Researcher: How can a minibinder cover greasy helical side chains while also satisfying nearby charges and a polar strand? That is the problem this site on the toxin CcdB poses.

The target sequence is MAQFDVYILPDGAHVVDVQSPLASVHRTRLVIPLIDPSDDTNVVGRLNPQVTLDGEPWLLATHFVVTLDAKLLRARIGSLADQEWTIKAALDFLINGF

The starting binder is SMEAILEQLKEEFFPDSMEPVQRFVSFLESQGATPKQAIENLIGILGVFDPERGAAMLERFRELEAQS

Folding the sequences together gives this model.
């Protein structure tokens, strides 16, 4: 698994793995949920940017960032590595801006 | 102890103020997280921007977690 890989969890949720590759935590991963843009509830602009996965739009639910058991990250469906800046800007805003 | 982790966070990442940490923890608690979970997530996020320090602190967090 690589940083910014996207997975579908057993319950059907989409998550992007943002765990630093230098972290020695192979048991857990820090992830951010990706939600359907049509489920537009309580979106905070800079905190919830839109990302594109294989041509499909998703909202980055940065406020739901969570650490999960790495064993749940088995169904890899793509990567958001080309949007690393967007994801990092949202995380920076979560910590420093809101 | 959790107090040791918070002191290290202050010294290494938030030397001017702990307000960002307090705000983050309060926000995640409002979403159902425990304080321990919120601090773990914060360390992970800081590790995105400072991988070496973040990895070291996460290792420390795991050690303290295993002792409890």
């Amino acid at each position: 698994m690589a940083q910014f890989d996207v997975y579908i969890l057993p319950d059907g949720a989409h998550v992007v793995d943002v765990q630093s590759p230098l972290a020695s935590v192979h048991r857990t991963r820090l992830v951010i949920p990706l939600i359907d843009p049509s489920d537009d509830t309580n979106v905070v602009g800079r905190l919830n940017p839109q990302v594109t996965l294989d041509g499909e739009p998703w909202l980055l639910a940065t406020h739901f960032v969570v650490t999960l058991d790495a064993k749940l990250l088995r169904a890899r469906i793509g990567s958001l590595a080309d949007q690393e800046w967007t994801i990092k800007a949202a995380l920076d805003f979560l910590i420093n801006g809101f | 102890s959790m107090e040791a982790i918070l002191e290290q966070l202050k010294e290494e990442f938030f030397p001017d103020s702990m307000e960002p940490v307090q705000r983050f923890v309060s926000f995640l608690e409002s979403q159902g997280a425990t304080p321990k979970q919120a601090i773990e997530n914060l360390i992970g996020i800081l590790g995105v921007f400072d991988p070496e320090r973040g990895a070291a602190m996460l290792e420390r967090f795991r050690e303290l977690e295993a002792q409890s």

Modeller: Target Leu91, Leu94 and Ile95 form the hydrophobic patch, beside charged Lys88 and Asp92, while strand residue Thr67 offers hydrogen bonds. All structures and binding effects here are computed rather than measured, and may be mistaken.

Researcher: Each step mutates the binder and is compared with the best design so far. What does p.Pro20Leu/p.Val48Glu do?

Modeller: It is predicted to weaken binding. Pro20 in helix 2 grazes target Ile95, and Val48 in helix 3 rests against target Lys88 and Leu91. The variant has no reliable pose. A carboxylate beside leucine may be costly, but neither mutation is isolated.

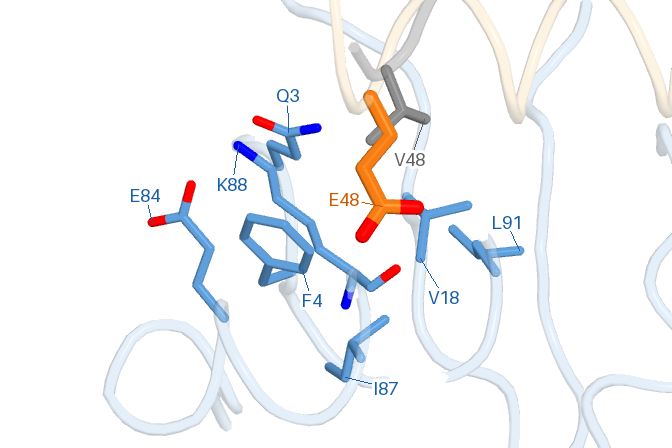
p.Val48Glu is overlaid on the earlier pose, with the old side chain gray, the new one orange, and target residues including Lys88 and Leu91 blue. Only one of the repeated predictions is pictured each time, with dashes for its possible hydrogen bonds; only those that persist from model to model count as bonds in the text.

Researcher: And p.Phe24His/p.Gln31Arg, both in helix 2?

Modeller: Computed binding goes down. Phe24 lies against target Leu94 and Ile95, while Gln31 only brushes target Phe64. Polar histidine may cover that patch less well, though the new contacts are uncertain and arginine could contribute.

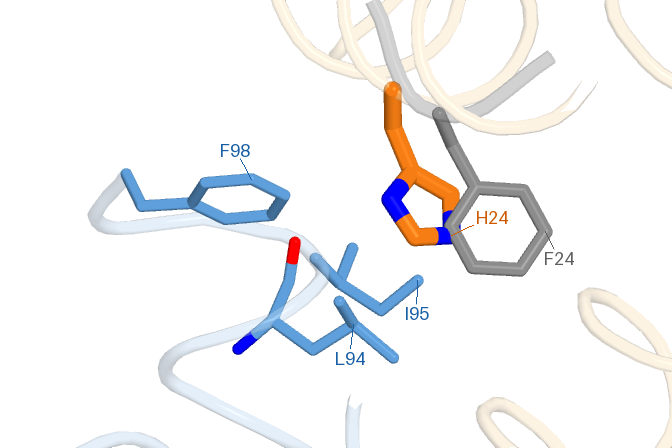
p.Phe24His is overlaid on the earlier pose beside target Leu94, Ile95 and Phe98.

Researcher: What about p.Phe27Met/p.Phe49Asn?

Modeller: Predicted binding is reduced. Phe27 in helix 2 meets target His63 and Leu94; Phe49 in helix 3 meets target Lys88, Leu91 and Asp92. No dependable pose emerges, but removing both rings plausibly sacrifices hydrophobic burial.

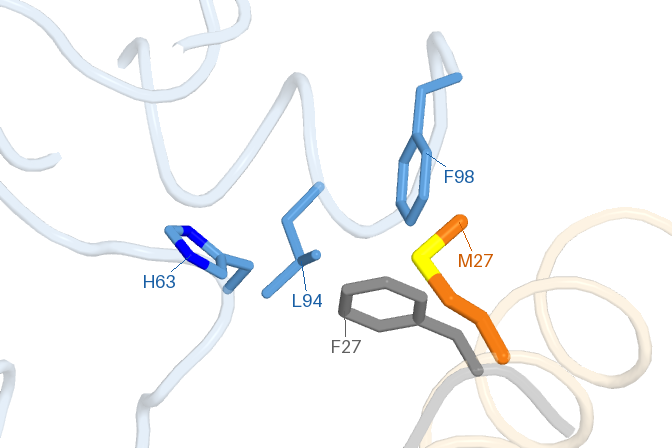
p.Phe27Met is overlaid near target His63, Leu94 and Phe98.

Researcher: How does p.Arg23Met/p.Gly44Tyr fare?

Modeller: It is computed to be unfavorable. Arg23 in helix 2 hydrogen-bonds to the target's Ile95 backbone and touches its Phe98; Gly44 in helix 3 just reaches target Leu30. Methionine's side chain cannot make that bond, and tyrosine may crowd the interface, although the variant's placement is unresolved.

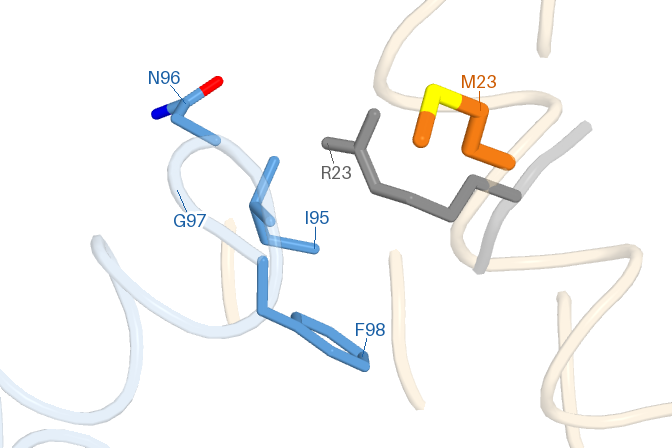
p.Arg23Met is overlaid near target Ile95 and Phe98.

Researcher: And p.Glu40Asp/p.Leu42Phe, in helix 3?

Modeller: The pair is predicted to weaken binding. Glu40 contacts target Thr67, and Leu42 contacts target Ile95. Aspartate may fall short or phenylalanine prove too bulky; without a trustworthy pose, both remain guesses.

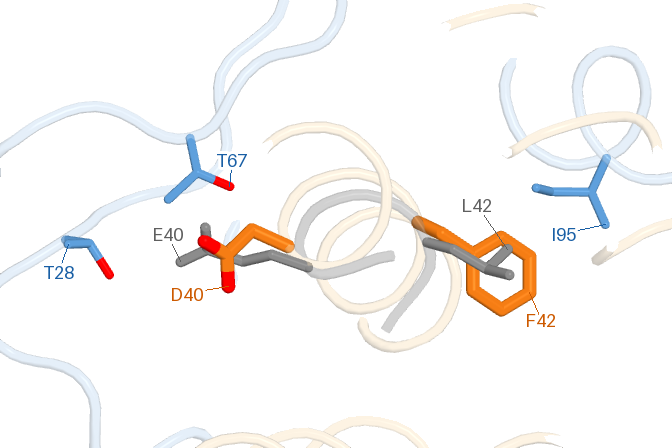
p.Glu40Asp/p.Leu42Phe is overlaid near target Thr28, Thr67 and Ile95.

Researcher: What happens with p.Arg23His/p.Asn41Tyr?

Modeller: Computed binding goes down. Asn41 in helix 3 sits against target Val66 and hydrogen-bonds to both backbone and side chain of target Thr67. The new rings may disrupt these bonds and Arg23's, but their positions are uncertain.

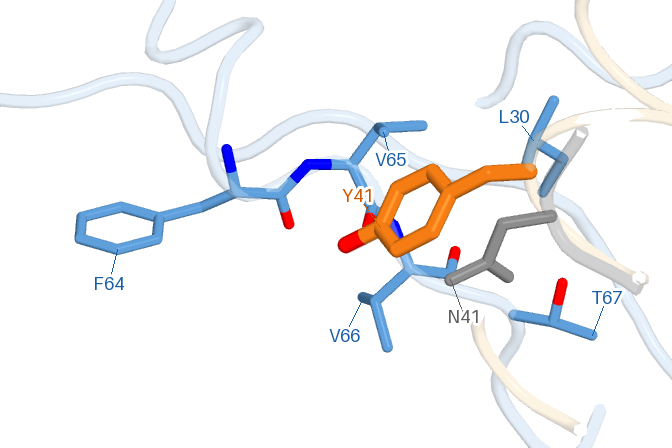
p.Asn41Tyr is overlaid near target Val65, Val66 and Thr67.

Researcher: What about p.Phe24His alone?

Modeller: Predicted binding is reduced, so histidine is enough to hurt in this background. The variant cannot be placed reliably; weaker hydrophobic contact with target Leu94 and Ile95 is a reasonable inference.

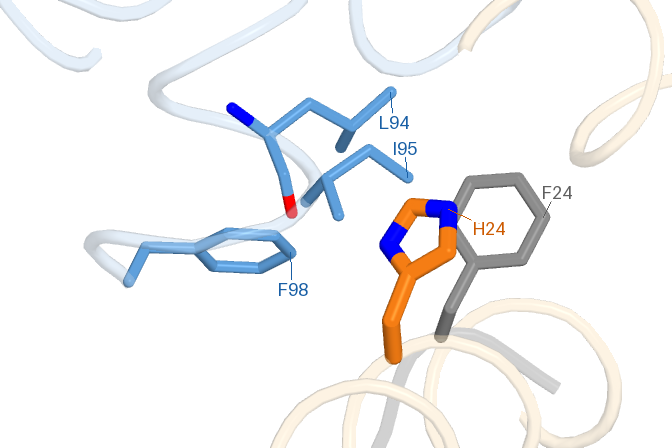
p.Phe24His is overlaid beside target Leu94, Ile95 and Phe98.

Researcher: And p.Phe27Tyr/p.Phe49Arg?

Modeller: It is computed to be unfavorable. Both mutations add polarity where phenylalanines meet target Leu94 and Leu91. Arginine could in principle pair with target Asp92, but target Lys88 might repel it, and the pose is too doubtful to tell.

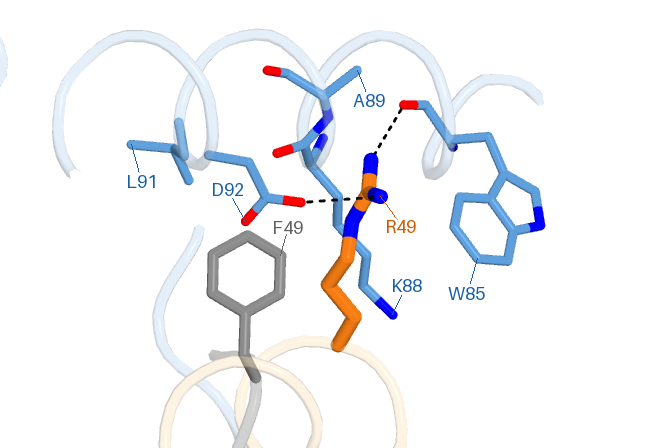
p.Phe49Arg is shown with target Lys88, Leu91 and Asp92.

Researcher: What does p.Val48Met do?

Modeller: It is predicted to weaken binding, and no clear pose results. Methionine is still hydrophobic, so the space by target Lys88 and Leu91 probably suits valine's compact, branched shape.

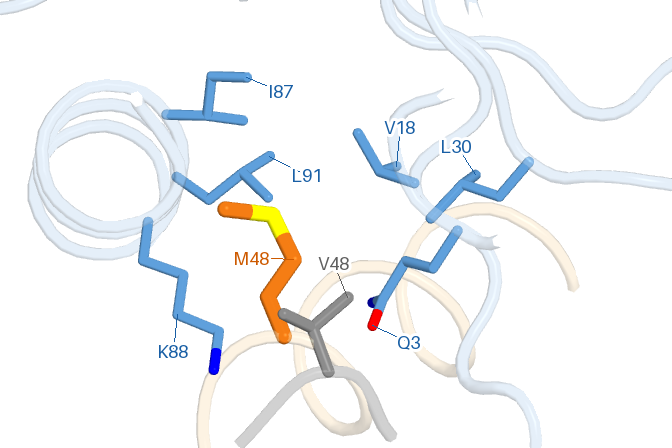
p.Val48Met is overlaid near target Val18, Lys88 and Leu91.

Researcher: And p.Asn41Met/p.Val48Ala?

Modeller: Computed binding goes down, so the starting design still stands. The new geometry is unsettled, but methionine lacks the amide that bonds to target Thr67, and alanine offers target Leu91 less surface. Either could matter.

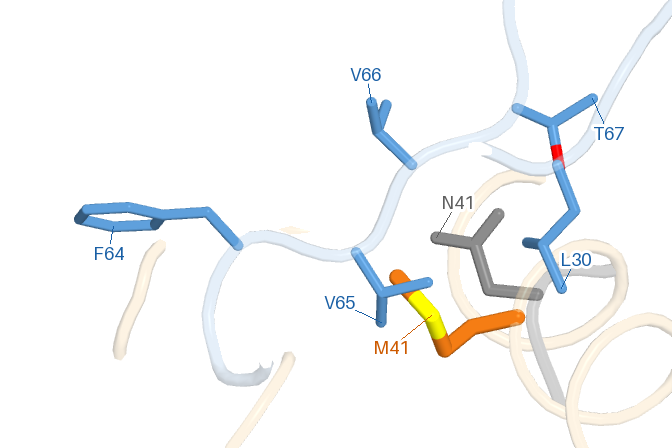
p.Asn41Met is overlaid near target Leu30, Val66 and Thr67.

Researcher: How does p.Asn41Gln fare?

Modeller: Predicted binding is improved, making this the best design so far. Glutamine keeps the target Val66 contact and Thr67 backbone bond, touches Thr67 instead of bonding to its side chain, and reaches target Leu30. The longer amide seems to add packing while staying anchored. Elsewhere, Glu40 gains a hydrogen bond to target Thr28 and Ala55 meets target Leu22, while Arg23 loses its bond to target Ile95.

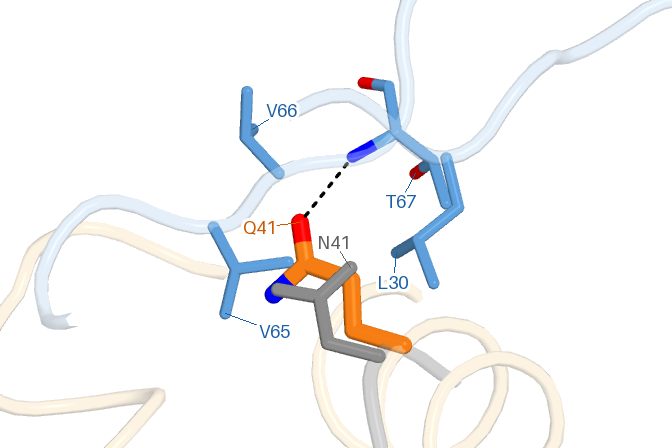
p.Asn41Gln is shown with target Leu30, Val66 and Thr67.

Researcher: What about p.Leu58Ile, in helix 4?

Modeller: It is computed to be unfavorable and is dropped. Both side chains touch target His26, but Glu40 loses contact with target Thr67, and Gln41 its bond to that residue's backbone. The altered branching may disturb how helix 3 sits.

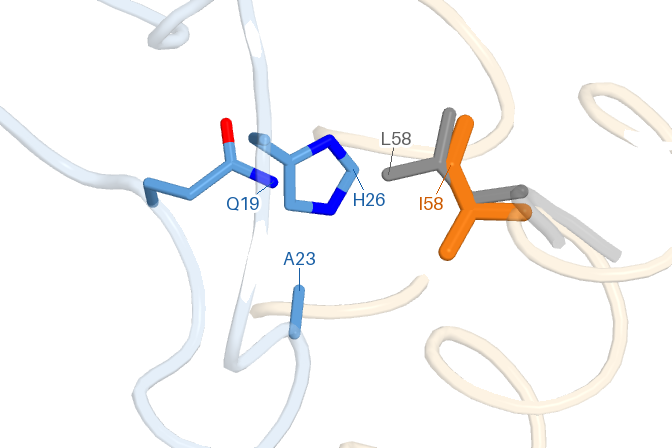
p.Leu58Ile is shown with target Gln19, Ala23 and His26.

Researcher: And p.Phe27Val/p.Arg62Glu?

Modeller: Computed binding goes down sharply. In the best design so far, Phe27 lies against target Leu94 and Phe98, and Arg62 in helix 4 hydrogen-bonds to target Thr28. Shrinking one and reversing the other's charge may remove two supports, though no credible pose confirms this.

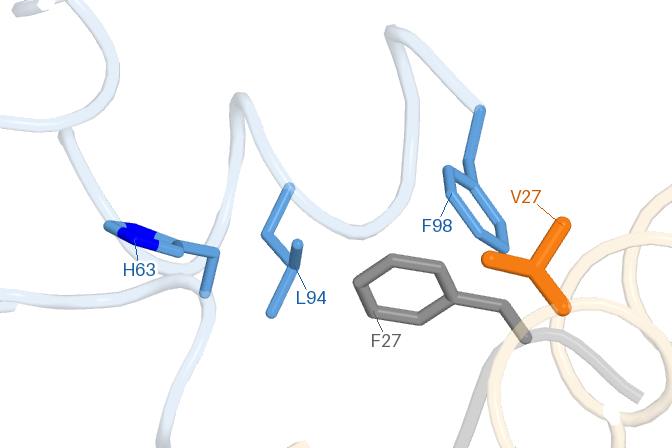
p.Phe27Val is overlaid near target His63, Leu94 and Phe98.

Researcher: What does p.Phe49Leu do?

Modeller: It is predicted to strengthen binding and is carried forward. Leucine keeps the contacts with target Lys88, Leu91 and Asp92, but the binder shifts. Loop residue Ser17 gains a hydrogen bond to target Asn96, and Pro20 settles against target Ile95 and Asn96. Phe27 leaves target Phe98, and Glu40 leaves target Thr28 and Thr67. A smaller hydrophobe may allow better seating.

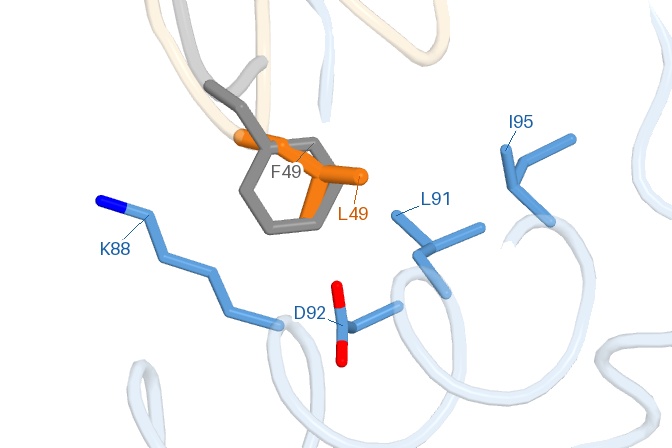
p.Phe49Leu is shown with target Lys88, Leu91, Asp92 and Ile95.

Researcher: And p.Gln41Asn/p.Pro51Glu?

Modeller: Computed binding goes up, and both are kept. Gln41 by now only touches target Val66, whereas asparagine restores the bond to target Thr67's backbone. Glu51 in helix 4 meets target Leu22 as proline does, and Ile45 gains target Val65. The shifted pose may suit the shorter amide, but glutamate could equally explain the gain.

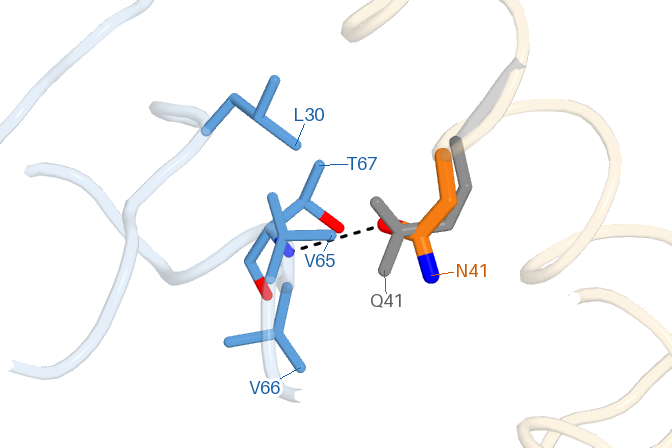
p.Gln41Asn is shown with target Val65, Val66 and Thr67.

Researcher: What happens with p.Pro20Ala/p.Phe24His?

Modeller: Predicted binding is improved, and the pair is kept. Ala20 retains target Ile95 but not Asn96; His24 retains target Leu94 but not Val65. Asn41's backbone partner switches from target Thr67 to Val65, Glu40 gains target Val25, and Ile45 gains target Leu30. Histidine alone is unfavorable in the starting design, so its effect probably depends on alanine or the intervening changes.

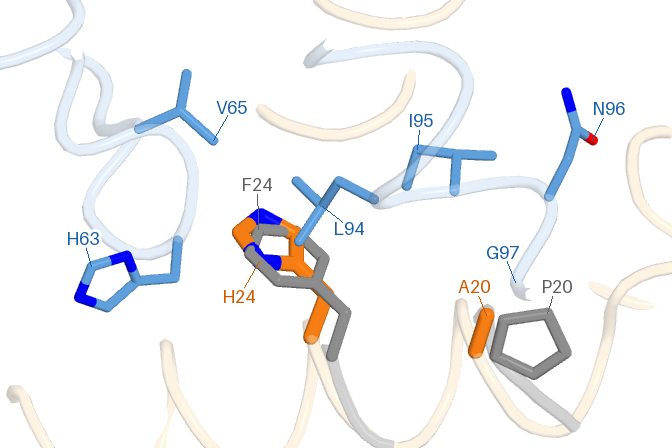
p.Pro20Ala/p.Phe24His is shown with target Val65, Leu94, Ile95 and Asn96.

Researcher: Which design ranks highest overall?

Modeller: The one carrying p.Pro20Ala/p.Phe24His/p.Phe49Leu/p.Pro51Glu, whose predicted binding is greatly improved over the start. Its sequence is SMEAILEQLKEEFFPDSMEAVQRHVSFLESQGATPKQAIENLIGILGVLDEERGAAMLERFRELEAQS

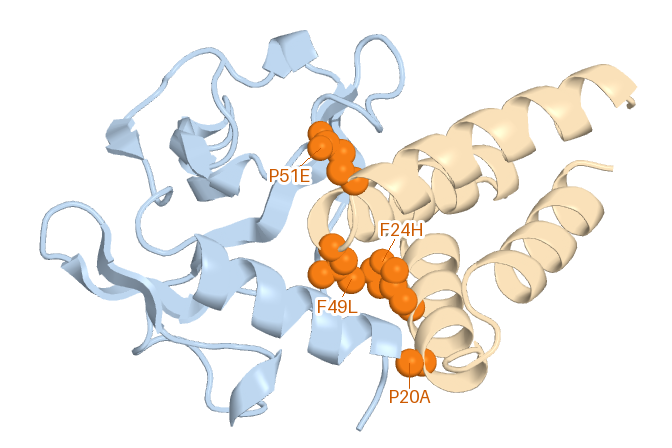
The final complex shows the target in pale blue, the binder in pale orange, and side chains differing from the start as orange spheres.

Researcher: What does this target want from a binder?

Modeller: The predictions favor an aliphatic face on helix 3, with Ile45, Val48 and Leu49 around target Leu91. Binder Phe14, Ala20 and Val21 cover target Ile95, His24 meets target Leu94, and Phe27 meets target Phe64. They also favor an amide at binder position 41, here bonding to target Thr67 and the Val65 backbone.

They disfavor methionine at binder position 48 and isoleucine at 58. Paired mutations suggest, less firmly, avoiding polar residues at 48 and 49, losing the amide at 41, or replacing Phe27. The amide's best length and the tolerance for His24 appear to depend on the rest of the binder.